# Mutating an antibody Fv against a BON domain-containing protein

The starting design was an antibody Fv modelled against the strands and adjoining loops of a BON domain-containing protein from Salinibacterium hongtaonis. All structures and effects on binding were computed, not measured.

Target sequence, possibly one domain of the protein: MIDRGVERDSIVTSPLFEIVIKGTLSDPVAALLEGFRVTEVASGWTHLVGPIPDQARLQGILSVFSYLNIELVSVNPVTHP

Starting Fv: VH: EVQLQQSGAELVKPGASVKLSCTASGFTNTFYVMHWVKQRPEQGLEWIGRIFFKDGDTKYDPKFQGKATITADTSSNTAYLQLSSLTSEDTAVYYCARSPGLAYWGQGTTLTVSS VL: DIVLTQSQKFMSTSVGDRVSVTCKASQNIGDFLAWYQQKPGQSPKALIYSADYRISGVPDRFTGSGSGTDFTLTISNVQSEDLAEYFCQQNYSTPYTFGGGTKLEIK

The two are predicted to dock like this:
Amino acid sequence: MIDRGVERDSIVTSPLFEIVIKGTLSDPVAALLEGFRVTEVASGWTHLVGPIPDQARLQGILSVFSYLNIELVSVNPVTHP
Amino acid sequence: EVQLQQSGAELVKPGASVKLSCTASGFTNTFYVMHWVKQRPEQGLEWIGRIFFKDGDTKYDPKFQGKATITADTSSNTAYLQLSSLTSEDTAVYYCARSPGLAYWGQGTTLTVSS
Amino acid sequence: DIVLTQSQKFMSTSVGDRVSVTCKASQNIGDFLAWYQQKPGQSPKALIYSADYRISGVPDRFTGSGSGTDFTLTISNVQSEDLAEYFCQQNYSTPYTFGGGTKLEIK
Repeated sequence: MIDRGVERDSIVTSPLFEIVIKGTLSDPVAALLEGFRVTEVASGWTHLVGPIPDQARLQGILSVFSYLNIELVSVNPVTHP
Repeated sequence: EVQLQQSGAELVKPGASVKLSCTASGFTNTFYVMHWVKQRPEQGLEWIGRIFFKDGDTKYDPKFQGKATITADTSSNTAYLQLSSLTSEDTAVYYCARSPGLAYWGQGTTLTVSS
Repeated sequence: DIVLTQSQKFMSTSVGDRVSVTCKASQNIGDFLAWYQQKPGQSPKALIYSADYRISGVPDRFTGSGSGTDFTLTISNVQSEDLAEYFCQQNYSTPYTFGGGTKLEIK
């Protein structure tokens, strides 16, 4: 058995971002967004929070949304004042 | 950076109504949710409800149905909490908080209901 | 309504210690649990989302863990500025609810 879950170097060191999309995510699509978790669904818009450590990860996420015709509404950092 | 600015303290008589405001500034658009939270020293934090700025959709804790009305003005990025038929139980600090979840909090507005 | 129980209302500790604040949900809420810190005279501040996602800028001595019904906020190497009340909050279903709070005192 693999002794490894993704215990989350990304949680400890990477900045968190909120992503808002139109619609809901199926489980297979949510799996492509490793490290992102739903925080709220409002009026059919899904709010996700997860780490984006660098531009390559951001571009990867955008490519998933584009390929699957998922309407991306916003991407914003989540920072502690 | 996101900032939430709440209206000033209120001293009101029982039976009156009050309308509290919360204005979001900085990194904003209309695709966020504003929450209202009540805090009393012995009762802790109570979620009142929330509004989605994009379409004005609201949800409330049933305990606040009929007491609280949440509205928003998207042109000013301002949410409002109206409390009606005020009693001493409404004396509290009221916070607004903005998505994701309750990540960003206003400074709080103290409401005192006294005769 | 989903009830969140923080069984310890008060905890006392010393600088450098490790403390754990617990939160128990009345039903399975997955990882839909957040932790907030409220220092005396201030607004709450978000620390942790989704059980274990630390918000950027929060010191790494704050760690969230757990899922389902049992959740823990662990503060390692406690500092004097950690004097605060700590609340859990669920966003699994409306009405969203908070735990009763745990006041951390530092000797």

Numbering is sequential along each chain rather than by an antibody scheme. Binder residues are marked VH or VL.

VH Phe31 rested on target Trp45 and Val73, VH Phe52 on target Ala42, Ser43 and Trp45, and VH Pro100 on target Glu18, Val49 and Val78. VL Asp31 and VL Asp52 formed salt bridges with target Arg37, while VL Tyr53 covered a patch including target Leu16 and Pro51.

## 1. VH p.Val33Phe + VH p.Phe52Tyr

Once VH p.Val33Phe + VH p.Phe52Tyr was introduced, the predicted interaction was strengthened, and both mutations were carried forward. In CDR-H1, valine had touched only target Glu40, whereas the larger phenylalanine also reached Ala42 and His47. In CDR-H2, tyrosine exchanged contact with target Trp45 for packing and a hydrogen bond with His47.

Elsewhere, VL Tyr96 gained a hydrogen bond to target Glu40, and VL Ser50 and VL Asp52 released target Arg37. Fuller coverage around target His47 plausibly outweighed those losses, though neither mutation could be credited alone.

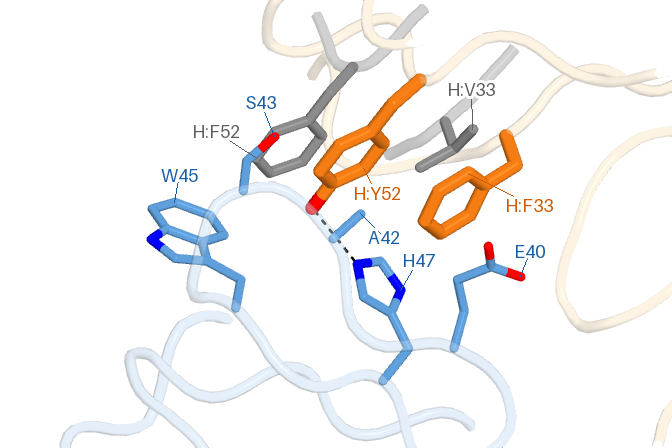
VH p.Val33Phe + VH p.Phe52Tyr beside target Glu40, Ala42 and His47, with old side chains gray, new ones orange and target residues blue. The close-ups each come from a single predicted structure, whose polar contacts are dashed; a bond that most other predictions lack is treated as absent in the text.

## 2. VH p.Tyr52Trp + VL p.Asp31Ser

Consider VH p.Tyr52Trp + VL p.Asp31Ser, which greatly worsened predicted binding relative to the best design so far. No reliable pose emerged. Tryptophan lacked the hydroxyl suited to target His47, and serine lacked the charge that had paired with target Arg37, so either could have contributed.

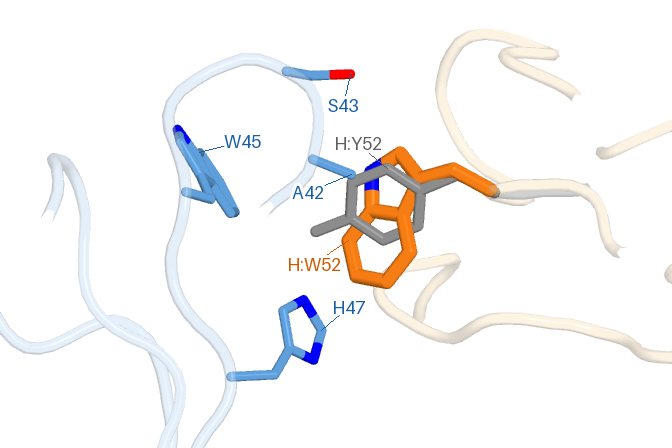
VH p.Tyr52Trp laid onto the earlier design's pose, near target Ala42, Ser43, Trp45 and His47.

## 3. VH p.Pro100His

VH p.Pro100His made the Fv a far worse predicted binder, and the complex could not be placed with confidence. Proline in CDR-H3 had nestled against target Glu18, Val49 and Val78. A larger, polar histidine may have fitted poorly there, or the loop may have needed proline's rigidity.

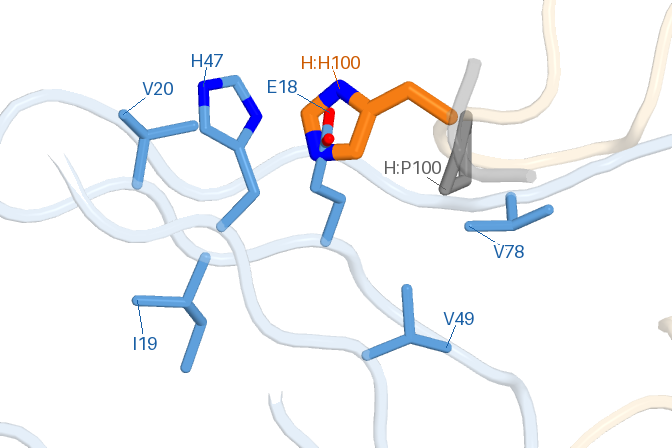
VH p.Pro100His laid onto the earlier design's pose, near target Glu18, Val49 and Val78.

## 4. VH p.Tyr52Phe + VH p.Asp57Glu

With VH p.Tyr52Phe + VH p.Asp57Glu in place, the modelled interaction was severely undermined and its geometry became uncertain. Removing the tyrosine hydroxyl presumably cost the hydrogen bond to target His47. The aspartate had only grazed target Ala42 and Ser43, but lengthening it could also have interfered.

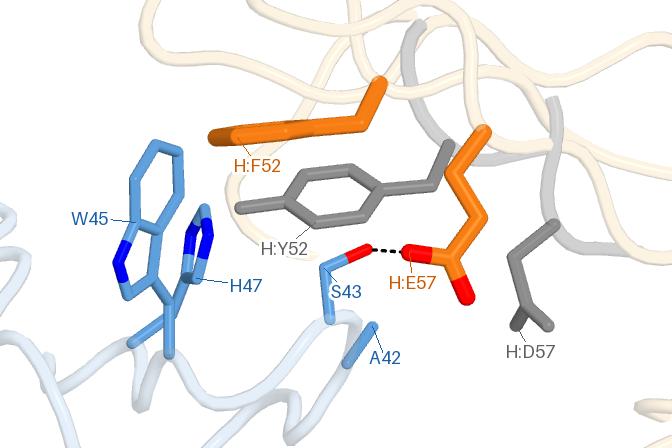
VH p.Tyr52Phe + VH p.Asp57Glu with target Ala42, Ser43, Trp45 and His47.

## 5. VH p.Phe31Asp + VL p.Tyr53Leu

Take VH p.Phe31Asp + VL p.Tyr53Leu, which worsened predicted binding. Aspartate still touched target Trp45 and hydrogen-bonded to Ser74, but lost Val73. In CDR-L2, leucine met target Arg37 instead of the tyrosine's partners, Leu16, Gly35 and Pro51. Reduced nonpolar packing at either site was a plausible cause.

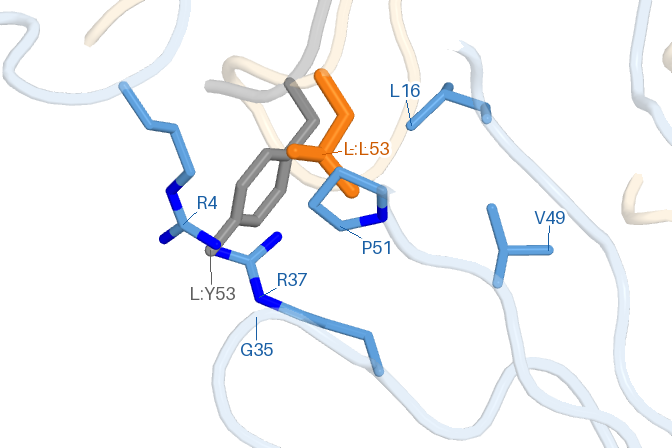
VL p.Tyr53Leu among target Leu16, Gly35, Arg37 and Pro51.

## 6. VH p.Ala103Ser

VH p.Ala103Ser left the Fv's expected binding about the same and was not kept. Alanine in CDR-H3 had made a backbone hydrogen bond to target His80, whereas serine merely brushed Val78 and His80. New packing between VH Tyr104 and target Thr79 may have offset the loss.

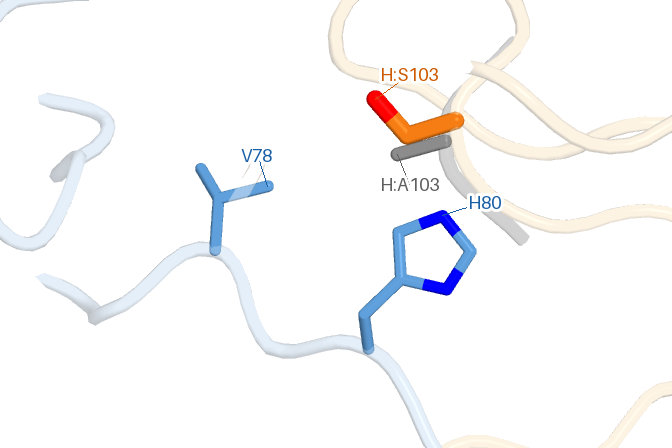
VH p.Ala103Ser beside target Val78 and His80.

## 7. VH p.Ala103Leu

Once VH p.Ala103Leu was made, the predicted interaction was strengthened, and this became the best design so far. Leucine gave up the backbone hydrogen bond to target His80 but reached Pro81. VH Tyr104 again met target Thr79, while VH Pro100 lost target Glu18 and VL Ile55 lost target His80. Since serine had produced the same Thr79 contact without benefit, leucine's hydrophobic packing on the proline ring was the likelier explanation.

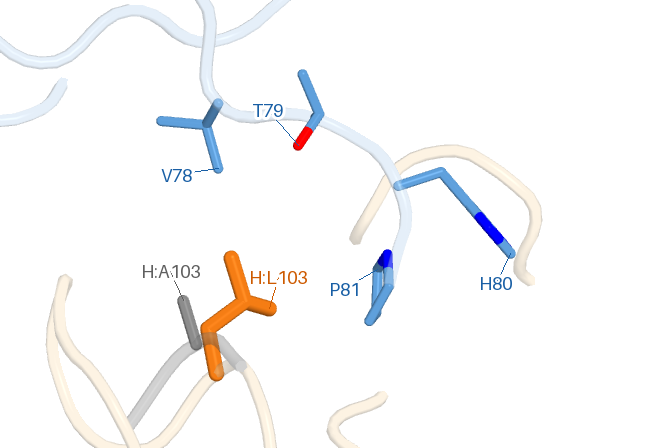
VH p.Ala103Leu beside target Val78, Thr79, His80 and Pro81.

## 8. VL p.Tyr96Ser

Consider VL p.Tyr96Ser, which weakened computed binding. Tyrosine in CDR-L3 had hydrogen-bonded to target Glu40. Serine made no lasting contact, presumably because its hydroxyl could not reach as far. Contacts also rearranged elsewhere: the VL framework gained target His80, but VH Leu103 and VH Tyr104 lost target Pro81 and Thr79, respectively.

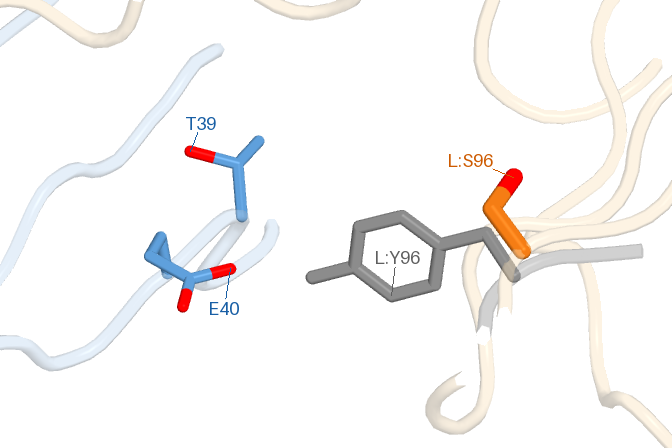
VL p.Tyr96Ser near target Thr39 and Glu40.

## 9. VH p.Arg50Lys

VH p.Arg50Lys made the Fv bind far worse in the prediction. Both side chains, in CDR-H2, formed a salt bridge with target Glu40, but the pose shifted with lysine. Charge alone was apparently insufficient, and arginine's longer reach and flat guanidinium group may have helped set the orientation.

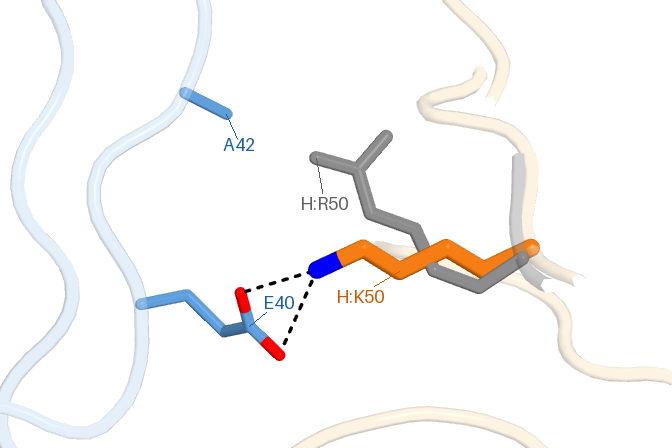
VH p.Arg50Lys with target Glu40 and Ala42.

## 10. VH p.Lys54Pro + VL p.Phe32Lys

After VH p.Lys54Pro + VL p.Phe32Lys, the modelled interaction was stronger, and both mutations were carried forward. Proline in CDR-H2 gave up the old lysine's packing on target Trp45. In CDR-L1, phenylalanine had only skimmed target Val38, whereas the new lysine hydrogen-bonded to its backbone. VL Ser50 also gained packing on target Arg37, and VL Tyr96 on target Glu40. The new bond or a stiffer CDR-H2 might have helped, but the effects were not separated.

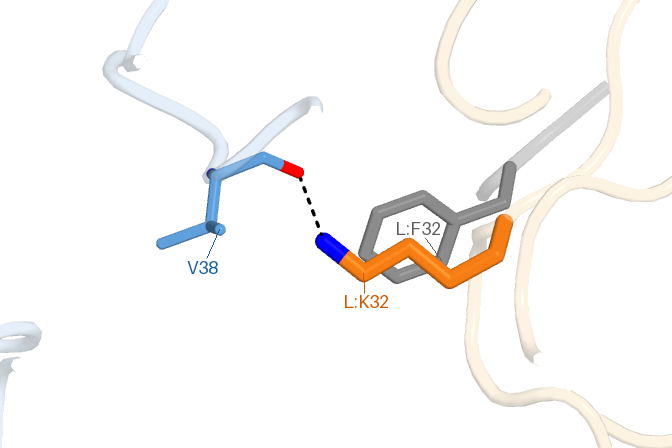
VL p.Phe32Lys beside target Val38.

## 11. VL p.Asp31Ile + VL p.Tyr53Phe

Take VL p.Asp31Ile + VL p.Tyr53Phe, which worsened predicted binding. Isoleucine replaced the salt bridge to target Arg37 with simple packing. Phenylalanine kept target Leu16 and added Pro51, but VL Tyr49 lost its own contact with that leucine. These losses may have outweighed new hydrogen bonds from VH Asn29 to target Glu18 and Asn76.

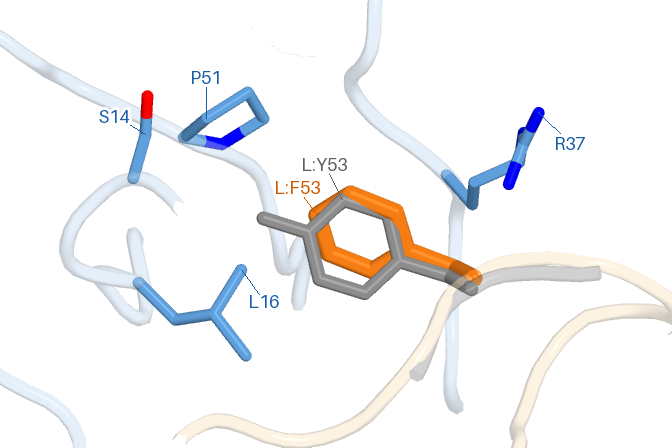
VL p.Tyr53Phe among target Ser14, Leu16, Arg37 and Pro51.

## 12. VH p.Asp55Asn

VH p.Asp55Asn made the Fv a much weaker predicted binder. Both residues hydrogen-bonded from CDR-H2 to target Ser43. VH Tyr52 moved its packing from target Ser43 to Trp45, and VL Tyr49 lost target Leu16, while hydrogen bonds appeared elsewhere. The negative charge may have mattered, but the contacts did not explain so large a decline.

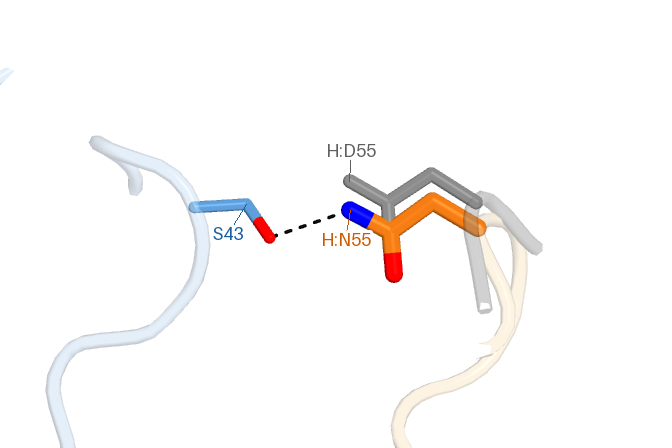
VH p.Asp55Asn beside target Ser43.

## 13. VH p.Arg50Leu + VH p.Tyr104Leu

Once VH p.Arg50Leu + VH p.Tyr104Leu was introduced, the computed interaction was severely undermined and the pose moved. VH Leu50 could not replace the salt bridge to target Glu40 and had no stable partner. In CDR-H3, VH Leu104 retained target Pro81 but lost both the packing on Thr79 and the hydrogen bond to its backbone. Losing either polar anchor could have let the Fv slip.

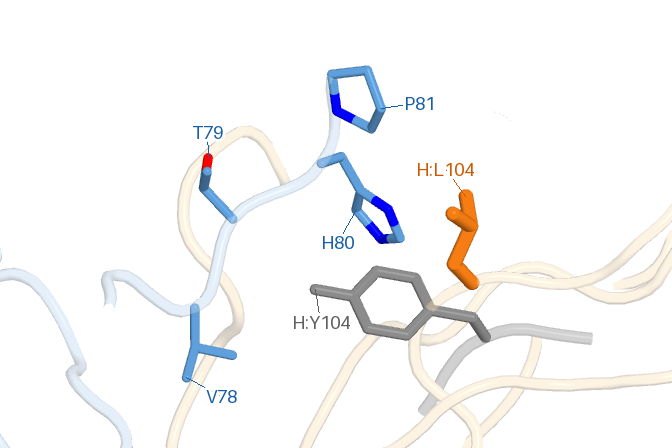
VH p.Tyr104Leu with target Val78, Thr79, His80 and Pro81.

## 14. VH p.Phe31Gly + VL p.Tyr53Phe

Consider VH p.Phe31Gly + VL p.Tyr53Phe, which sharply reduced expected binding. Glycine had no side chain to cover target Trp45 and Val73, and made only glancing contacts. VL Phe53 lay on target Gly50 and Pro51 instead of Leu16. Design 11 had shared the VL mutation and declined less, which suggested a cost for the missing VH ring without isolating it.

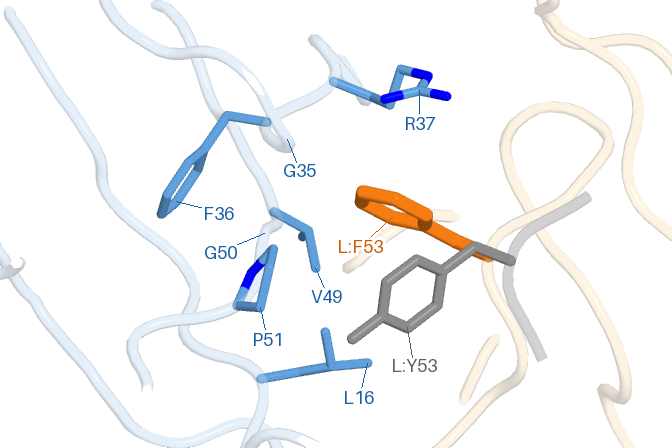
VL p.Tyr53Phe near target Leu16, Gly50 and Pro51.

## 15. VH p.Tyr52Ile + VL p.Ile55Asn

VH p.Tyr52Ile + VL p.Ile55Asn made the Fv's predicted binding far worse, leaving no trustworthy pose to inspect. An isoleucine side chain could not reproduce tyrosine's hydrogen bond to target His47. In CDR-L2, polar asparagine was probably a poorer partner for target Pro81 than VL Ile55 had been.

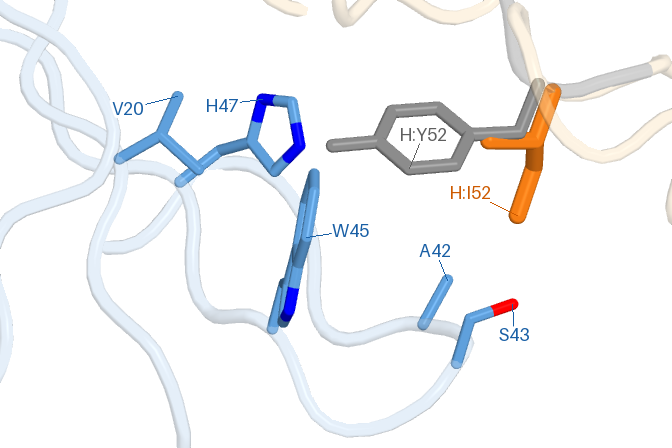
VH p.Tyr52Ile with target Ala42, Ser43, Trp45 and His47.

## 16. VH p.Phe31Met + VL p.Asp31Leu

With VH p.Phe31Met + VL p.Asp31Leu in place, the predicted interaction stayed about as strong as in the best design so far, and the pair was not kept. Methionine retained target Trp45 and exchanged Val73 for Val20, preserving hydrophobic cover. Leucine lost the salt bridge to target Arg37. New hydrogen bonds, from VH Asn29 to target Glu18 and Asn76 and from the VL Ser50 backbone to target Arg37, may have compensated.

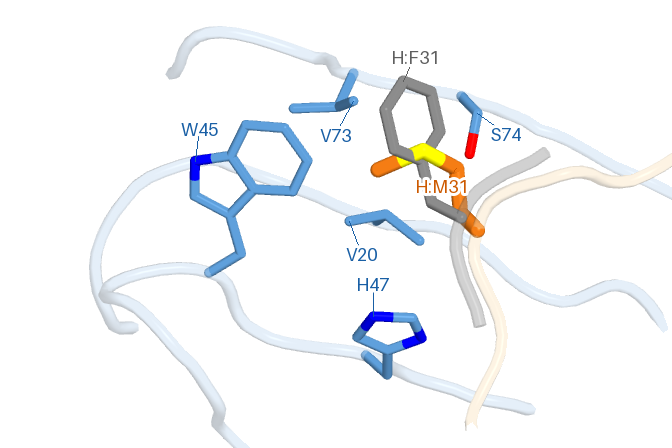
VH p.Phe31Met among target Val20, Trp45 and Val73.

## The final design and what the predictions favored

Design 10 was the best overall, with a confidently modelled interface and far better predicted binding than the start. It carried VH p.Val33Phe + VH p.Phe52Tyr + VH p.Lys54Pro + VH p.Ala103Leu + VL p.Phe32Lys.

Final Fv: VH: EVQLQQSGAELVKPGASVKLSCTASGFTNTFYFMHWVKQRPEQGLEWIGRIYFPDGDTKYDPKFQGKATITADTSSNTAYLQLSSLTSEDTAVYYCARSPGLLYWGQGTTLTVSS VL: DIVLTQSQKFMSTSVGDRVSVTCKASQNIGDKLAWYQQKPGQSPKALIYSADYRISGVPDRFTGSGSGTDFTLTISNVQSEDLAEYFCQQNYSTPYTFGGGTKLEIK

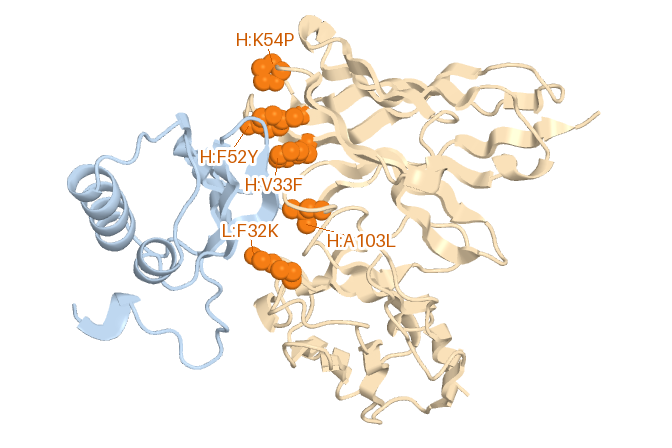
The final complex, with the target pale blue, the binder pale orange and side chains that differ from the start as orange spheres.

Around target Glu40, Ser43 and His47, the predictions favored precise polar partners supported by aromatic packing. Single mutations argued for VH Arg50 and VL Tyr96 at target Glu40, and for VH Asp55 at target Ser43. Support for VH Phe33 and VH Tyr52 at target His47 came only from paired mutations, as did support for VH Pro54 and for VL Lys32 at the target Val38 backbone.

Elsewhere they favored nonpolar cover: VH Pro100 on target Val49 and Val78, VH Leu103 on target Pro81, and probably a large hydrophobic residue at VH position 31 on target Trp45. Paired mutations also suggested keeping VH Tyr104 at target Thr79 and VL Tyr53 at target Leu16. The salt bridge from VL Asp31 to target Arg37 appeared dispensable in at least one setting.

The predictions argued against stripping away this cover or assuming that similar side chains were interchangeable. Lysine for VH Arg50 and asparagine for VH Asp55 each kept the local bond, yet greatly weakened predicted binding.